Antibody replacements at the surface of a staphylococcal SH3 domain

The binder, an antibody Fv, covered a patch of strands and adjoining loops on an SH3 domain-containing protein from Staphylococcus. That surface mixed acidic and amide side chains with exposed hydrophobic ones.

Target sequence: MQVWKEGPFRIKGNEAGKLQPGTTINYDEVMLQDGHVWVGYDSFEGERLYLPVREWNGVAPPNHGVGYL

Starting heavy and light chains: VH: QVQLVESGGGVVQPGRSLRLSCAASGFTFSDYIMHWVRQAPGKGLEWVAVIGRSGEWKYYADSVKGRFTISRDNSKNTLYLQMNSLRAEDTAVYYCARRGRKKGGSRNTLDIWGQGTMVTVSS VL: DIQMTQSPSTLSASVGDRVTITCRASQSVNNQLAWYQQKPGKAPKLLIYKASKLQSGVPLRFSGSGSGTEFTLTISSLQPDDFATYYCQQSFSDYTFGQGTKVEIK

Predicted structure:
Amino acid sequence: MQVWKEGPFRIKGNEAGKLQPGTTINYDEVMLQDGHVWVGYDSFEGERLYLPVREWNGVAPPNHGVGYL
Amino acid sequence: QVQLVESGGGVVQPGRSLRLSCAASGFTFSDYIMHWVRQAPGKGLEWVAVIGRSGEWKYYADSVKGRFTISRDNSKNTLYLQMNSLRAEDTAVYYCARRGRKKGGSRNTLDIWGQGTMVTVSS
Amino acid sequence: DIQMTQSPSTLSASVGDRVTITCRASQSVNNQLAWYQQKPGKAPKLLIYKASKLQSGVPLRFSGSGSGTEFTLTISSLQPDDFATYYCQQSFSDYTFGQGTKVEIK
């Protein structure tokens, strides 16, 4: 899963690598950008990262939670 | 002392160009995402643009897209806004602002602002 | 586009009063809501982030509450230094400010 380093933007220069399958994250930020729901979280090393989780369907997920694979 | 200082404002005719600068001091400038926000006289705040830490990505408000370019020079601790094809509705005080990055703190919000520089677009 | 509407537009109050300012979003912004204070001729100053969290160095008389579409900024006991214009700002989808609420001395 591609993660992004500086905001909810799928643009060249904002890539931050990929999460491996089975990885879990604790997110604490939810945003809507370019028709997708994004979450923000802190990596183990303390870097702030962003991940698009689904298309926007009119309902946001909770402001914090445990996610991803 | 964490500080942002804008400069380069002035009076210009419609259709002309102007370049604003924002000098940063008291913090590691290259660690921070930076914004421009403007305020027309007697009006509220309007977000203008944002730039990534290395300057490799940029994002603009629809009202300025294609006319304005945000940039930065991390070796000079300076943020820039190049404003082309200026219009009367671009008349405003222009602020540079720092996006917070404090862990558990003020992320996606603007925690430090400069004093602003005035841009007047008139015949 | 998420529109942010503040009320009231202007508020007259006395030192010591409890002041409440409301911000309404046209759709949910979850908790991605900040409050700024701006005095005449000065830059805005961040007060509250994530709807309810106090920025470092901001007096404890300031508090924020709400989520989704309705938010409040409260000043528990108004001080002379608090006469200013207050702006809410959502960062859920792009960045949109409310039109401002001016707090004036009565």

Numbering ran sequentially along each chain, not by an antibody convention. The heavy chain faced the target loop from E6 to N14 and reached strand residues E29, Q33, D42 and R48. The light chain lay over target D28, V30 to L32, W56 and the loop from A60 to N63.

All structures and effects were computed rather than measured, with each outcome drawn from a comparison of modelled interfaces. Every design was built on and judged against the reference, meaning the best design up to that point, initially the starting antibody.

Design 1. With heavy-chain N108R and light-chain N30Q, the antibody was predicted to bind better. In CDR-H3, position 108 exchanged a hydrogen bond to target E29 for packing against P8 and M31, plausibly through arginine's long aliphatic stem. In CDR-L1, glutamine kept the hydrogen bond to the target's P61 backbone and the packing on N63, but not the hydrogen bond to N63. Light-chain N31 left target N63, while light-chain K50 lost both its bond to the D28 backbone and its potentially repulsive closeness to R48. Neither replacement could be credited alone, and the pair became the reference.

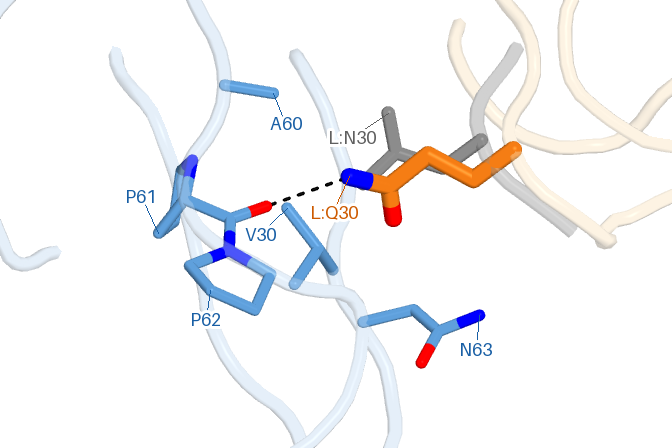
Light-chain N30Q beside target P61 and N63, with the old side chain gray, the new one orange and target residues blue. Throughout, dashed lines are the polar contacts of just the one model drawn; some don't hold up in repeat predictions, and the text doesn't count them.

Design 2. Heavy-chain G52N with light-chain Q30Y sent computed binding sharply down. Heavy-chain G52, in CDR-H2, had only grazed target E6, and light-chain Q30 had engaged P61 and N63. The new design could not be placed reliably on the target, so its contacts were unknown. A side chain in place of glycine or a bulky ring in place of glutamine might each have crowded the interface. Neither was kept.

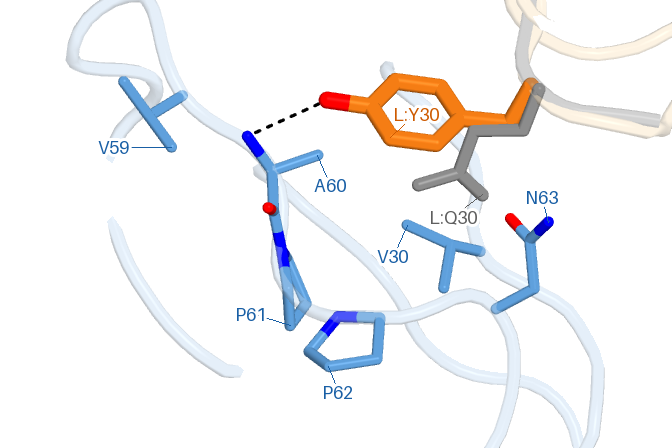
Light-chain Q30Y with the target loop from V59 to N63.

Design 3. Light-chain F92M left predicted binding about the same. This CDR-L3 residue still packed on target V30 and L32 and held its backbone-to-backbone hydrogen bond with L32, but lost M31. Heavy-chain R108 gained packing on target E29. A flexible hydrophobic chain apparently served about as well as the ring, and the reference stood.

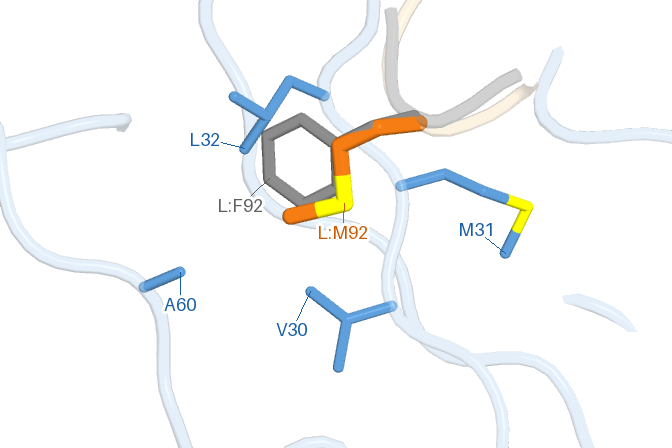
Light-chain F92M against target V30, M31 and L32.

Design 4. Computed binding hardly moved with light-chain D94M. The CDR-L3 aspartate had hydrogen-bonded to target Q33, whereas methionine packed on F9 and Q33. Heavy-chain Y59 gained a hydrogen bond to target D34, and heavy-chain R108 again packed on E29. The polar contact lost and the contacts gained may have roughly cancelled. The reference was unchanged.

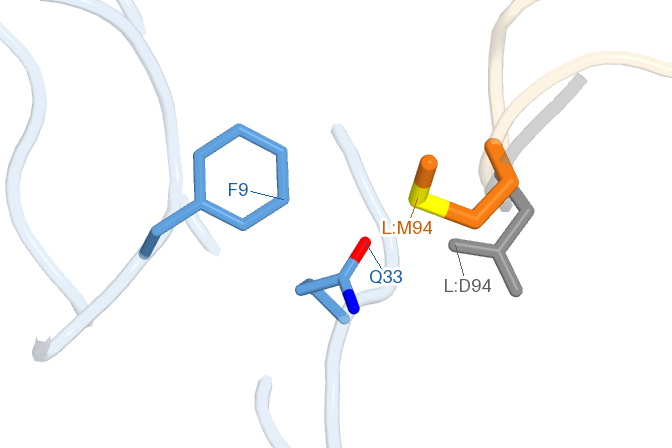
Light-chain D94M next to target F9 and Q33.

Design 5. Combined as light-chain F92M/D94M, the same replacements were predicted to bind better. Light-chain M92 lay on target V30 and L32 with its backbone bond intact, and M94 lay on target F9 and Q33. The gains at heavy-chain Y59 and R108 recurred. No contact was unique to the pair, so perhaps small benefits added up, or the flexible chains fitted this hydrophobic stretch better together. This became the reference.

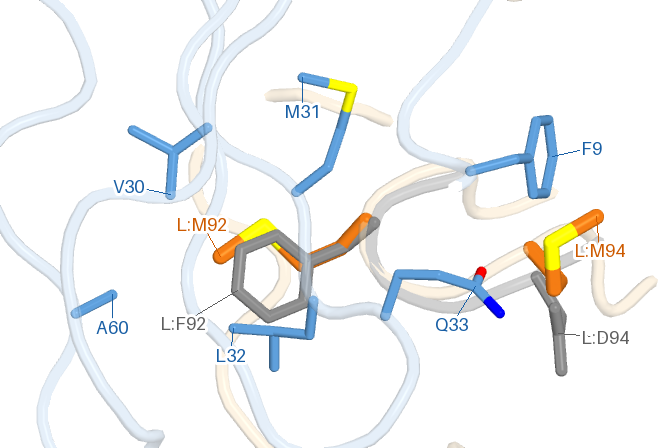
Light-chain F92M/D94M over target F9 and V30 to Q33.

Design 6. Light-chain N31K/M92F was predicted to bind worse. Lysine in CDR-L1, like the asparagine before it, only brushed target N63. The restored phenylalanine kept the contacts with V30 and L32 and added M31, W56 and A60, while light-chain K50 regained its bond to the target's D28 backbone. Broader contact therefore did not mean a better prediction. Undoing the methionine pair could have accounted for the drop, although the lysine's share was unresolved. Both replacements were discarded.

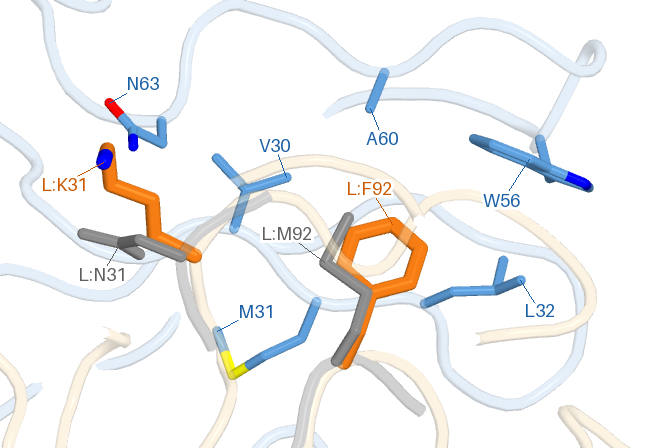
Light-chain N31K/M92F with target V30, M31, L32, W56, A60 and N63.

Design 7. Heavy-chain W57Q/R108H was predicted to bind far worse. Heavy-chain W57, in CDR-H2, had hydrogen-bonded to target E6 and N14 and packed across E6, F9, I11, G13 and N14. In this reference, heavy-chain R108 had packed on target E29 and M31 and formed a salt bridge with E29. No dependable pose emerged for the variant. Glutamine lacks the broad face of an indole, and histidine is shorter than arginine and mostly uncharged, so either loss could have mattered. The reference stayed.

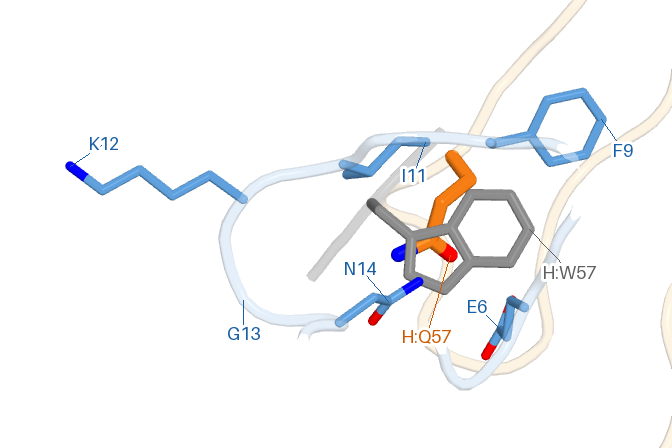
Heavy-chain W57Q at the target loop containing E6, F9, I11 and N14.

Design 8. Computed binding went up with heavy-chain R53K. The CDR-H2 lysine retained the backbone hydrogen bond and packing with target E6, but not arginine's salt bridge. The contacts did not explain the gain, though they suggested that this ion pair was dispensable. The lysine was carried into the new reference.

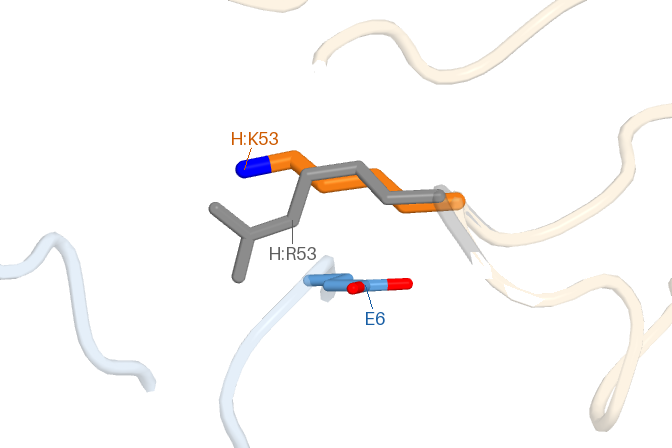
Heavy-chain R53K beside target E6.

Design 9. Light-chain S93H brought a large fall in computed binding. Serine, between the CDR-L3 methionines, had hydrogen-bonded to the backbone of target L32, whereas histidine only packed on that residue. A new hydrogen bond from light-chain N31 to target N63 did not compensate. The position probably suited a small side chain that could sit close to the strand, and serine was retained.

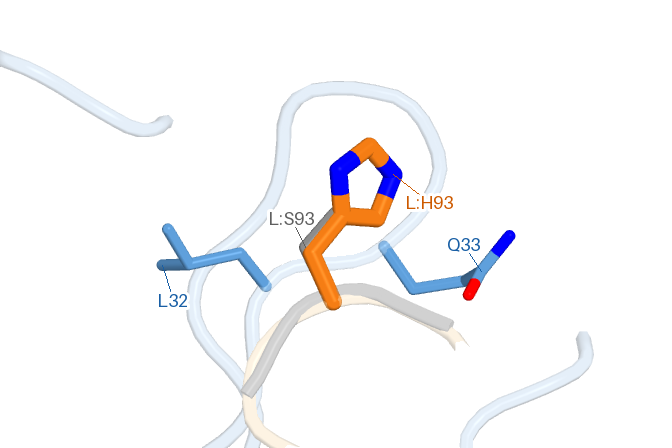
Light-chain S93H near target L32 and Q33.

Design 10. For heavy-chain R99N with light-chain Q30I, predicted binding was much worse. Heavy-chain R99, in CDR-H3, had hydrogen-bonded to the backbone of target E6, and light-chain Q30 to that of P61 while packing on N63. The variant's position on the target was too uncertain to read contacts from. Asparagine may have been too short, and isoleucine has no side-chain donor, but their effects could not be separated. Neither went forward.

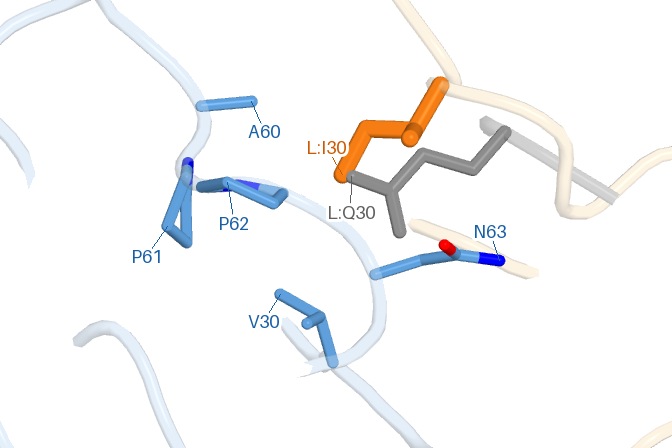
Light-chain Q30I facing target A60 to N63.

Design 11. The antibody carrying heavy-chain I33V was predicted to bind better. Isoleucine in CDR-H1 had packed on target E6, which the shorter valine scarcely reached, and heavy-chain Y59 lost its hydrogen bond to target D34. These losses offered no direct explanation. Less bulk may have eased the fit around E6, which heavy-chain K53, W57 and R99 also engaged. This design became the reference.

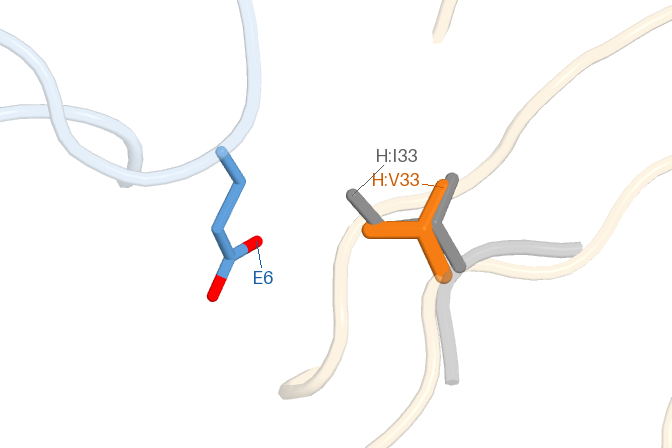
Heavy-chain I33V beside target E6.

Design 12. Heavy-chain S106I made no appreciable difference to computed binding. The CDR-H3 serine had been marginally in contact with target E29, and isoleucine found no consistent partner, suggesting that the position lay outside the working interface. Heavy-chain R108 regained packing and a salt bridge with target E29, without evident benefit. The replacement was not adopted.

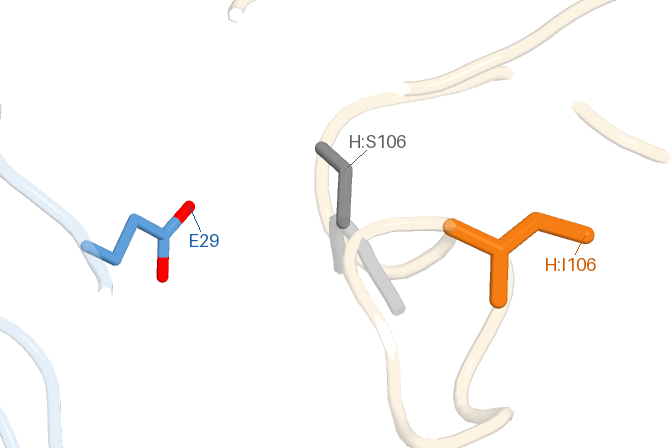
Heavy-chain S106I near target E29.

Design 13. Predicted binding also stayed about level with heavy-chain K103R/S106T. In CDR-H3, arginine packed on target D42 and formed a salt bridge where lysine had made no lasting contact. Threonine lost serine's faint touch on target E29, and heavy-chain R108 again packed and paired with E29. Exposed salt bridges often barely repay the cost of displacing water, which may have applied here. The reference held.

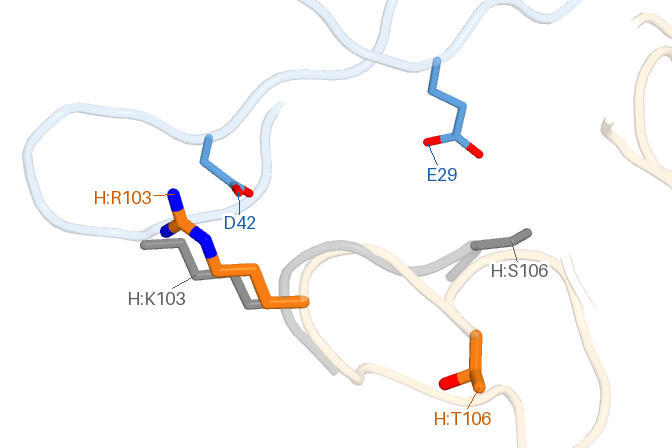
Heavy-chain K103R/S106T with target E29 and D42.

Design 14. Computed binding went down with heavy-chain R107K and light-chain S93T. Heavy-chain R107, in CDR-H3, had formed a salt bridge with target D42 and packed on R48 despite their like charges. Lysine sustained neither contact, perhaps because it lacks the flat guanidinium group that can stack on another arginine. Light-chain T93 packed on target L32, which serine barely met in this reference, and heavy-chain R108 gained a salt bridge with E29. Either the lost arginine contacts or the extra bulk at light-chain 93 could have been responsible, and both replacements were dropped.

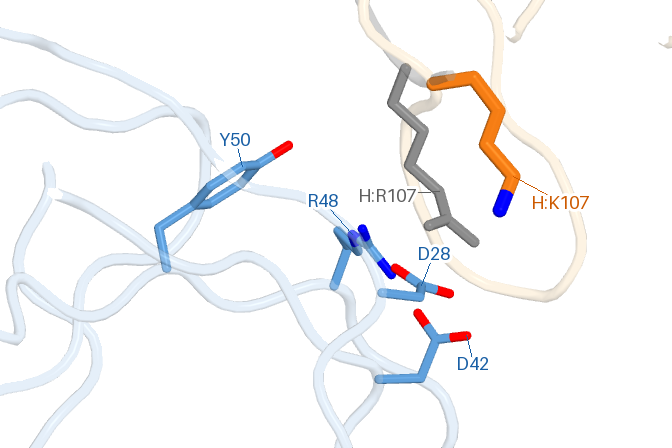
Heavy-chain R107K near target D28, D42, R48 and Y50.

Design 15. Heavy-chain Y59M together with light-chain Q30M was predicted to bind worse. In CDR-H2, methionine preserved tyrosine's packing on target F9 but lost its hydrogen bond to Q33. Light-chain M30 left target P61 and N63 for V30 and A60, while light-chain M92 shifted from target V30 to M31. Each replacement removed a hydrogen bond, a plausible cost that could not be assigned to either alone. The reference was kept.

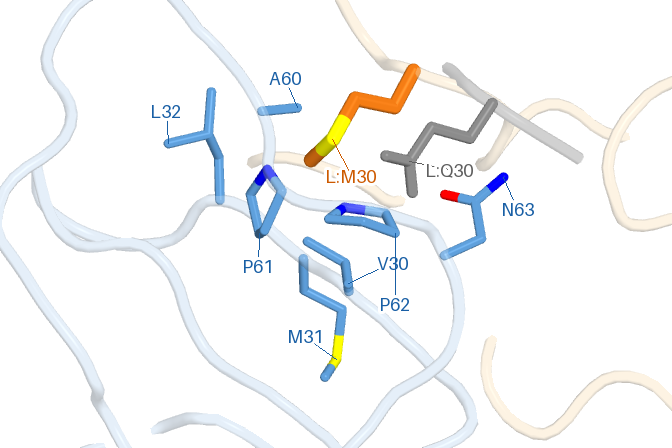
Light-chain Q30M among target V30, A60, P61 and N63.

The best design overall was design 11, carrying heavy-chain I33V/R53K/N108R and light-chain N30Q/F92M/D94M. It was predicted to bind far better than the starting antibody, with moderate confidence in the modelled interface.

Final heavy and light chains: VH: QVQLVESGGGVVQPGRSLRLSCAASGFTFSDYVMHWVRQAPGKGLEWVAVIGKSGEWKYYADSVKGRFTISRDNSKNTLYLQMNSLRAEDTAVYYCARRGRKKGGSRRTLDIWGQGTMVTVSS VL: DIQMTQSPSTLSASVGDRVTITCRASQSVQNQLAWYQQKPGKAPKLLIYKASKLQSGVPLRFSGSGSGTEFTLTISSLQPDDFATYYCQQSMSMYTFGQGTKVEIK

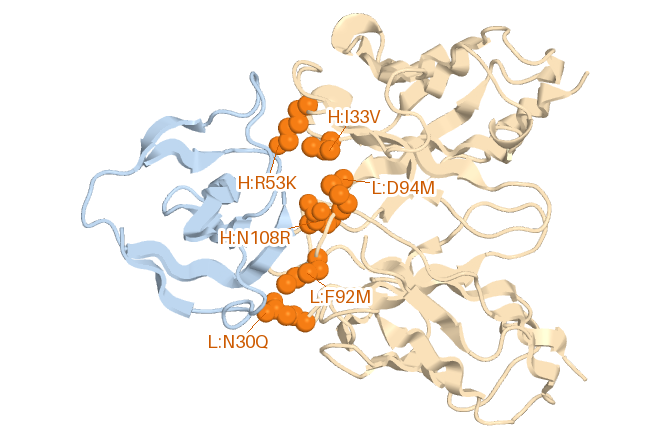
The final complex, with the target pale blue, the binder pale orange and side chains that differ from the start as orange spheres.

Around target E6 and its loop, the predictions favored lysine at heavy-chain 53 and the smaller valine at heavy-chain 33. The best design also kept heavy-chain W57 for broad aromatic packing, Y59 for packing on target F9 and bonding to Q33, and R99 for reaching the E6 backbone. It had arginines at heavy-chain 107, facing target D42 and R48, and 108, against P8 and M31. Support for these aromatics and arginines came only from paired replacements.

Over target F9, V30 and L32, the predictions favored flexible methionines at light-chain 92 and 94 together, with a small serine between them and the backbone bond from 92 to target L32 preserved. Glutamine at light-chain 30 appeared to suit the target's P61 backbone, since every design with tyrosine, isoleucine or methionine there fared worse, though always alongside another replacement. The clearest thing to avoid was histidine at light-chain 93, and giving up heavy-chain G52 remained suspect. Added salt bridges to target E29 or D42 brought no predicted gain.